A binder for this site faces a mixed chemical problem: it must lie across β-strands on which greasy side chains are interspersed with serines and acids, covering the former without stranding the latter. The target is a porin from Idiomarina.

Target sequence: MKKSMIALSLMLASGAAAAQSPDWNKVDVTYLDTELSAGGSDASFNGFGVNGSFSFSDHWIAFGNYKTVDKNVNDANLQLDMLSASIGYYHSVTDNTDIFATVSAERLDVSGSSGDLSSSEAENGAGAGIGFRTMLTPSFELGGKVDYLNIDSDNVFRTQVKAFYYFTKHVAIGVGYEMYRPNGVALDIDTLSASFRYAF

The starting design is an 81-residue minibinder: MSMFELTKIAADRQIEKVKKKLKDAKDDDDDDDDDKEKYKNQLKVLKELKKIVEIYEKMHHSATGKIIALFLFALIYEVAA

The two are predicted to dock like this:
């Protein structure tokens, strides 16, 4: 076996032998590319987000998430913000995989401006979700979550998938994809993300 | 002001802007037929988008309706660009 193949095999084997549950104490800063689409048309927004979590007791997690994306067209600015605060409970199903459930408070802010005119409207809601986080290797995390939200009488399914690569036990980069699907309307909101994580 | 009200005003402003461009193209014999047809098509699409905004305003006062209004705002400005 070539030396590079042996080194790769040893990295994977030592990761498997030292497999561990994901760290729930973390902060991510995230770049966002969000696409709104309906009826064969789309509009792209971009921005950033900050999210974090920490375990405050055995199995209990607090989460915070803030996202802001905007689009500039001529003299108009269009902005979409989402703020979430959640409490969750995790269960370690294996030594490298956690499943978890959450309840959340949600706030959606929609705003626009053009010249001398502006509008800003905010709506509050709540949600519940289930998900998983797994360390496929000591350096590679895969996670997914599905939320059911109610915001101002609208029902929404929100699905997320994220993947993270850890350079150290503390420092990682990741990519993610989110699908936000209000029920009863043909509106798709899709977000591609790139993140920097510090696990503490 | 609501997001739907802002979007309706934006549509009216873009419609007026394109009407002026079309009038100027008709008054200027140097403009070709492609420019006149472009402005006519833009005006048609803007008027349809305004009708869609009015329909959604009557039907959707929810958080999702506000996102739809935001989306239509973006389309109105992109069509008139």
């Amino acid at each position: 076996m070539k030396k590079s193949m042996i080194a790769l095999s040893l990295m994977l084997a030592s990761g498997a032998a030292a497999a561990q549950s994901p760290d729930w104490n973390k902060v991510d800063v995230t770049y966002l590319d969000t696409e709104l689409s309906a009826g064969g048309s789309d509009a792209s927004f971009n921005g950033f987000g900050v999210n974090g979590s920490f375990s405050f007791s055995d199995h209990w997690i607090a989460f915070g998430n803030y996202k802001t994306v905007d689009k500039n067209v001529n003299d108009a600015n269009l902005q979409l913000d989402m703020l979430s605060a959640s409490i969750g409970y995790y269960h370690s199903v294996t030594d490298n995989t956690d499943i978890f459930a959450t309840v959340s408070a949600e706030r959606l802010d929609v705003s626009g401006s053009s010249g001398d005119l502006s509008s800003s409207e905010a709506e509050n809601g709540a949600g519940a979700g289930i998900g998983f986080r797994t360390m496929l290797t000591p350096s590679f995390e895969l996670g997914g979550k599905v939320d059911y939200l109610n915001i101002d009488s609208d029902n929404v399914f929100r699905t997320q998938v994220k993947a993270f690569y850890y350079f150290t036990k503390h420092v990682a980069i990741g990519v993610g994809y989110e699908m936000y699907r209000p029920n009863g309307v043909a509106l798709d909101i899709d977000t591609l993300s790139a993140s920097f994580r510090y696990a503490f | 002001m609501s997001m739907f009200e802002l979007t309706k005003i934006a549509a009216d402003r873009q419609i007026e802007k394109v009407k002026k461009k079309l009038k100027d193209a008709k008054d200027d014999d140097d403009d070709d037929d492609d420019d006149k047809e472009k402005y006519k098509n833009q005006l048609k699409v803007l008027k349809e988008l305004k009708k869609i905004v009015e329909i959604y305003e009557k039907m959707h006062h929810s958080a999702t309706g506000k996102i739809i209004a935001l989306f239509l705002f973006a389309l109105i400005y992109e069509v008139a660009a």

All structures and binding outcomes here are computed, not measured. The binder meets the target mainly through its first helix and its third, which begins near position 63. Each candidate is built on the parent, the best design so far. Replacements are always in the binder, and target residues are marked as such.

The first candidate carries H60->V and F71->K. H60 only grazes target V185, while F71 spreads over target L36, S37, A38, S41, D42 and A43. Upon these replacements, the complex is predicted to form less readily. V60 finds no steady partner. K71 hydrogen-bonds to target S41 but leaves S37 and A43, so one polar bond may be a poor trade for a broad ring.

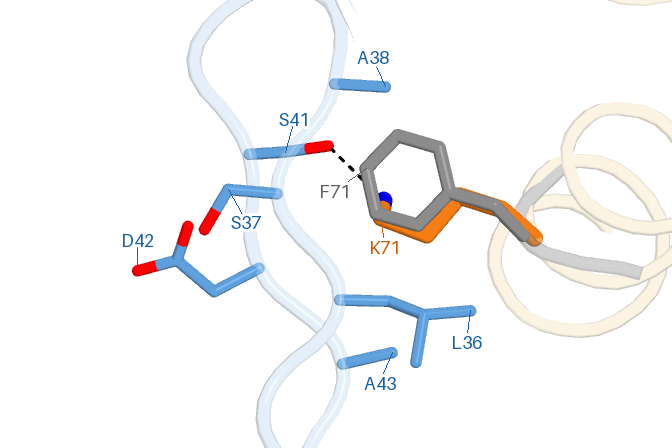
F71->K, with the old side chain gray, the new one orange, and target residues including L36, S41 and D42 blue. Here and below, any dashes link polar atoms that lie close in one sampled model; the text counts only contacts that most of the models share.

Next come M3->N and I67->M. M3 rests on target V110 and S111, and I67 sits among target L80, L108, L187 and I189. In summary, the prediction is a large setback. N3 adds hydrogen bonds, and M67 reaches further, to target V110 and Y180. Burying a polar amide, or ordering a flexible methionine, may cost more than these contacts return.

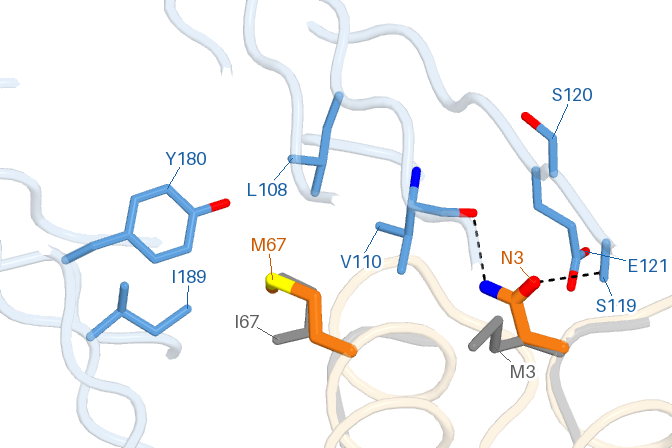
I67->M and M3->N beside target L108, V110, S119 and Y180.

F73->W and Y77->H alter residues that both touch target A76 and S114, the latter through a hydrogen bond from Y77. With the parent as baseline, the pair lowers predicted affinity. H77 bonds to target N74 instead. W73 extends to target G112 and S113, and binder L6 loses G112, suggesting that the larger ring crowds its neighbor.

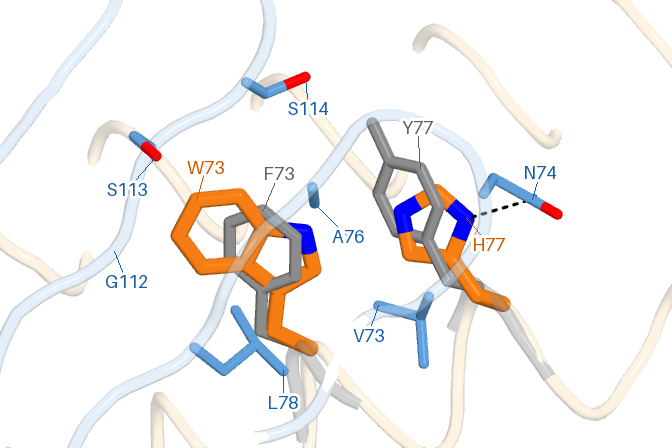
F73->W and Y77->H near target N74, A76, G112 and S114.

I67->F and F71->R change the residue in the target's L80/L108 cluster and the ring over its L36–A43 stretch. The modelled effect is strongly unfavorable. F67 adds target L36 and Y180, while R71 hydrogen-bonds to target S41 and D42 but gives up S37 and A38. Excess bulk at 67, the missing ring at 71, or both could be responsible.

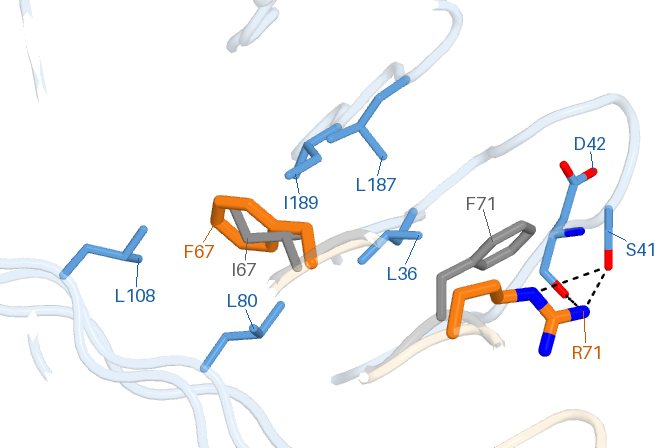
I67->F and F71->R among target L36, S41, D42, L80 and L108.

I67->L is paired with Y77->I. The isoleucine occupies that same greasy cluster, and the tyrosine lies on target V73 and A76 while bonding to S114. After these replacements, the binder is expected to gain affinity, and this candidate becomes the parent. L67 keeps target L80, L108 and I189, with binder F71 now covering target L187. I77 loses the hydrogen bond but adds target L78. Compact aliphatic shapes plausibly fit better, though the credit cannot be divided.

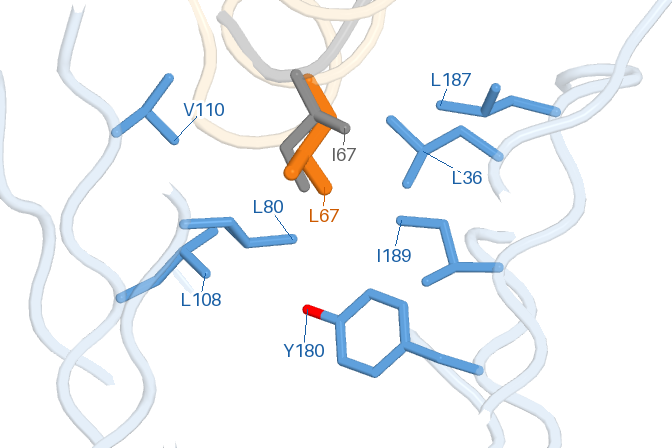
I67->L among target L80, L108, L187 and I189.

I68->V and L70->M follow. I68 merely brushes target V185 and L187, whereas L70 lies against target F45, L78 and V110. Versus the parent, predicted binding is weaker. V68 stays peripheral, and M70 adds target Q79 and L80, but binder M3 and L6 shed contacts. A longer side chain at 70 may disturb the seating of the first helix.

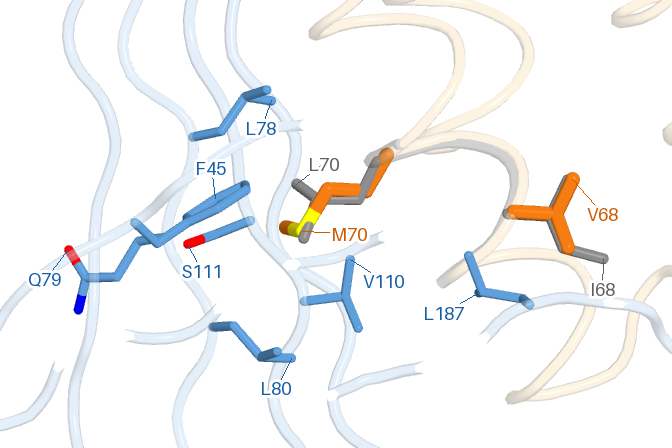
L70->M and I68->V near target F45, L78, L80 and L187.

L6->F and F73->N involve both helices. L6 lies along target G112 and L117–S119, and F73 by now touches only target L78. Upon this change, the modelled complex forms more readily, and both replacements pass into the parent. F6 extends to target S113 and S114, while N73 retains L78. A flat ring suits a stretch of small residues that leaves backbone accessible, and shrinking 73 may give it room.

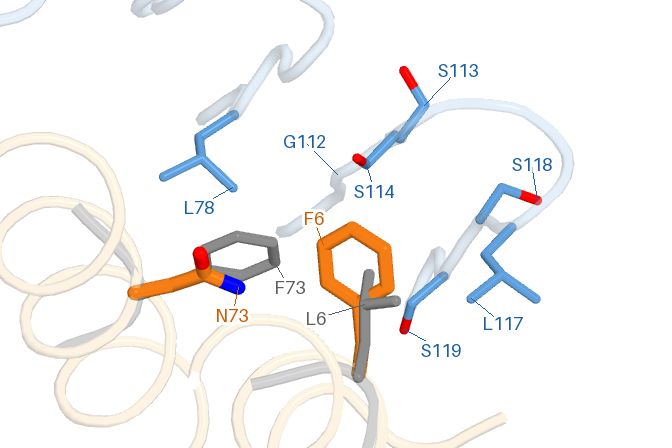
L6->F and F73->N by target L78, G112–S114 and L117–S119.

F6->W enlarges the ring on that serine-rich stretch, and L75->F changes a residue touching only target S41. The computed result amounts to a major setback. W6 reaches target L78 but loses S114, F75 adds target D42, and binder F71 slips off target L187. Either larger side chain may push the helices out of position.

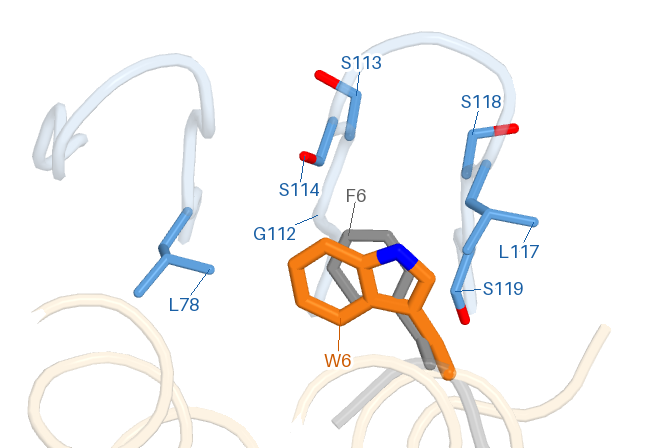
F6->W beside target L78, G112, S114 and L117.

A63->E comes with F71->I. A63 nestles against target E123 and I151, its backbone bonding to target D152 and D154, while F71 covers the target's L36–A43 stretch and L187. Relative to the parent, the pair sharply lowers predicted affinity. E63 brings negative charge close to target E123 and D152, and I71 keeps only target L36 and S37. Repulsion and lost coverage are both likely penalties.

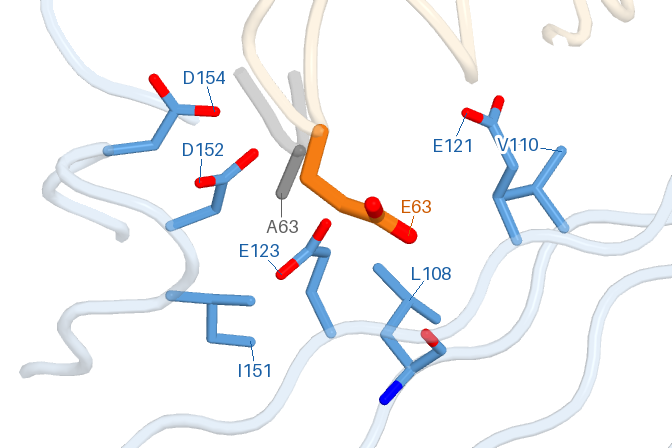
A63->E near target E123, I151, D152 and D154.

F71->I appears again, now with L70->F at the leucine on target F45, L78 and V110. The forecast is strongly unfavorable. F70 adds target L36, Q79 and L80, but I71 holds only target L36 and L187. A ring at 70 apparently cannot stand in for one at 71, and being hydrophobic does not seem enough at 71.

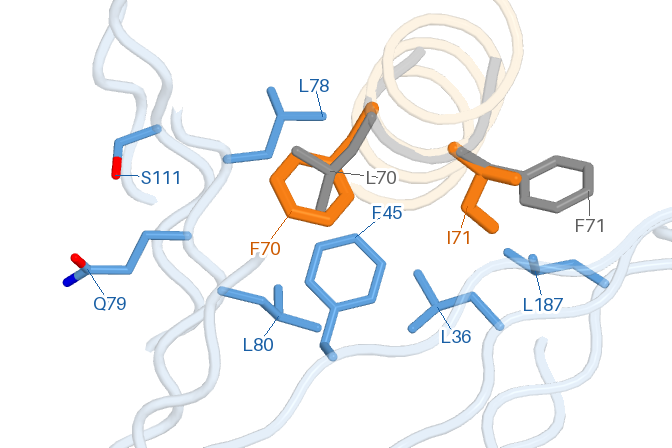
L70->F and F71->I among target L36, F45, L78 and L187.

R13->K and E78->S alter two salt-bridging residues: R13 pairs with target D116, and E78 with target K71. After both replacements, the binder is expected to roughly match the parent, which stays in place. Both bridges disappear, and the new side chains hardly reach the target. Such pairs at the rim probably earn little, since water solvates the separated charges well.

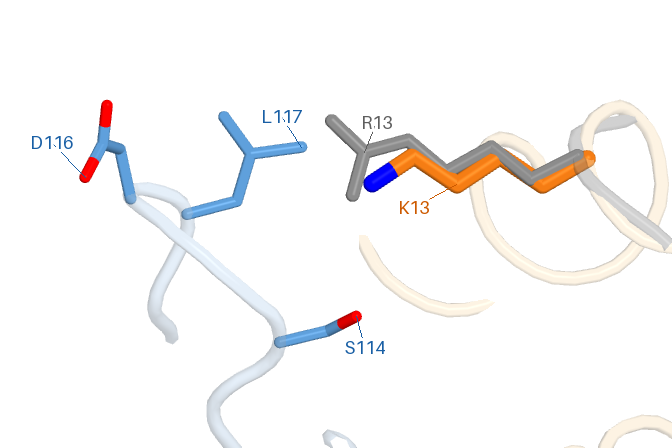
R13->K near target S114, D116 and L117.

S62->I and E78->L replace the loop serine bonded to target D154 and the glutamate paired with target K71. Against the parent, modelled binding is much weaker. L78 of the binder settles on target V73. I62 makes little contact, and the backbone bond from binder A63 to target D152 is lost. Since the salt bridge looked dispensable, a branched, greasy residue beside the target's acids is a reasonable suspect.

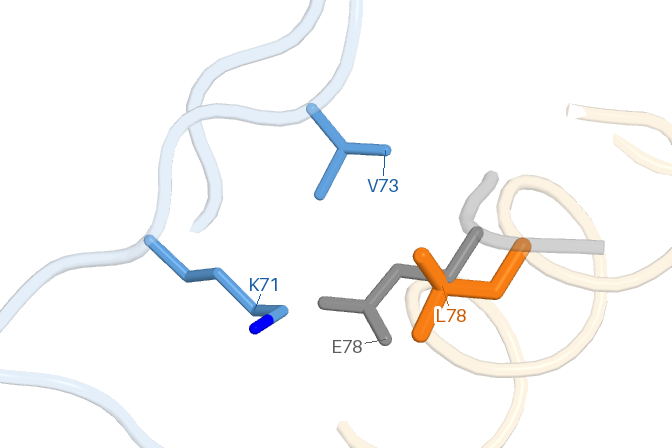
E78->L beside target K71 and V73.

L75->I and A81->G concern a leucine on target S41 and the terminal alanine, which skims target V73. Upon these replacements, the complex is predicted to form less readily. I75 largely withdraws, G81 gains a backbone bond to target N74, and binder R13 loses its salt bridge. These small shifts explain little, although both new residues favor helices less than the old ones.

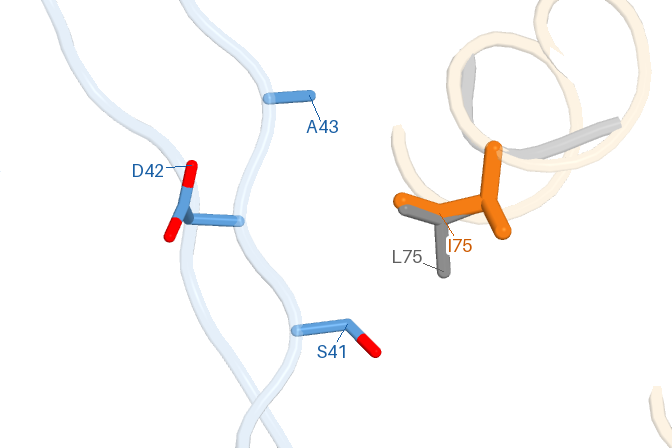
L75->I near target S41, D42 and A43.

T64->A and K66->N come next. T64 bonds to target D154 through both backbone and side chain, and K66 lies on target V110 and E121 while salt-bridging E123. Overall, the prediction is a neutral change, and the parent is retained. A64 keeps the backbone bond, and N66 keeps target V110 and E121 without the bridge. Backbone placement here may matter more than the polar side chains.

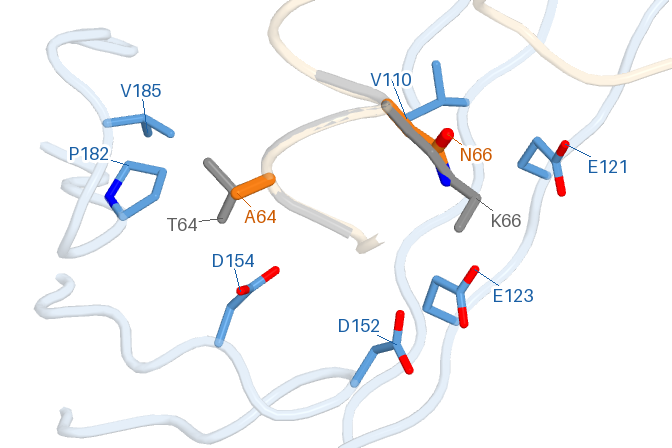
K66->N and T64->A near target V110, E121, E123 and D154.

M3->F and S62->G change the methionine on target V110 and S111 and the serine bonded to target D154. Taking the parent as baseline, predicted affinity stays about level, so neither is kept. F3 covers the same two residues, while G62 gives up the hydrogen bond. That bond seems expendable, which suggests that the earlier isoleucine, if at fault, hurt through its bulk or character.

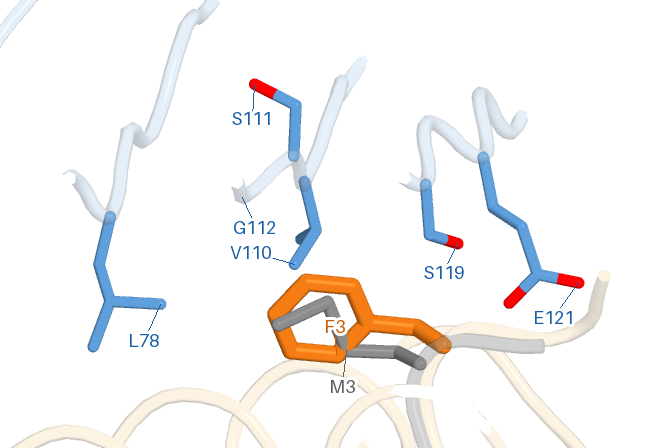
M3->F beside target V110, S111, S119 and E121.

F71->H and A74->Q replace the broad ring on the target's L36–A43 stretch and an alanine against target F45 and K71. The computed effect is strongly unfavorable. H71 hydrogen-bonds to the backbone of target S41 but loses S37, A38, A43 and L187, and Q74 trades target F45 for A43. A smaller, polar ring probably covers too little, and glutamine may also be too long for its place.

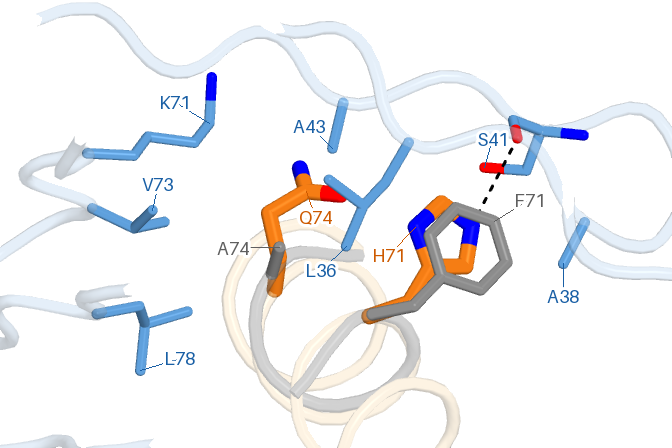
F71->H and A74->Q near target L36, S41, A43 and K71.

The best design overall carries L6->F, I67->L, F73->N and Y77->I. It is predicted to bind far better than the start, with a confidently modelled interface.

Final sequence: MSMFEFTKIAADRQIEKVKKKLKDAKDDDDDDDDDKEKYKNQLKVLKELKKIVEIYEKMHHSATGKLIALFLNALIIEVAA

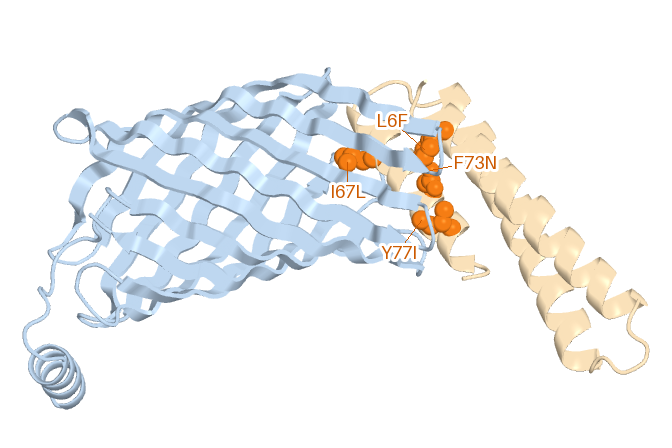
The final complex, with the target pale blue, the binder pale orange, and side chains that differ from the start as orange spheres.

The predictions favor a closely fitted hydrophobic core, though every replacement was tested with a partner, so individual preferences remain inferences. On the binder's third helix, they favor leucine at 67 for target L80, L108 and I189, leucine at 70 for target F45, L78 and V110, and phenylalanine at 71 across the target's L36–A43 stretch. Isoleucine at 77 and modest side chains at 73 and 74 complete that face. On the first helix, phenylalanine at 6 suits the target's glycine and serines, and position 3 accepts methionine or phenylalanine.

Near the target's acids, the models favor small residues at 62 to 64 that preserve the backbone bonds to target D152 and D154, while the salt bridges from binder 13, 66 and 78 appear optional. They argue against giving up phenylalanine at 71, an acid at 63, a bulky hydrophobe at 62, tryptophan at 6 or 73, and longer or larger side chains at 67 and 70, even when these touch more of the target.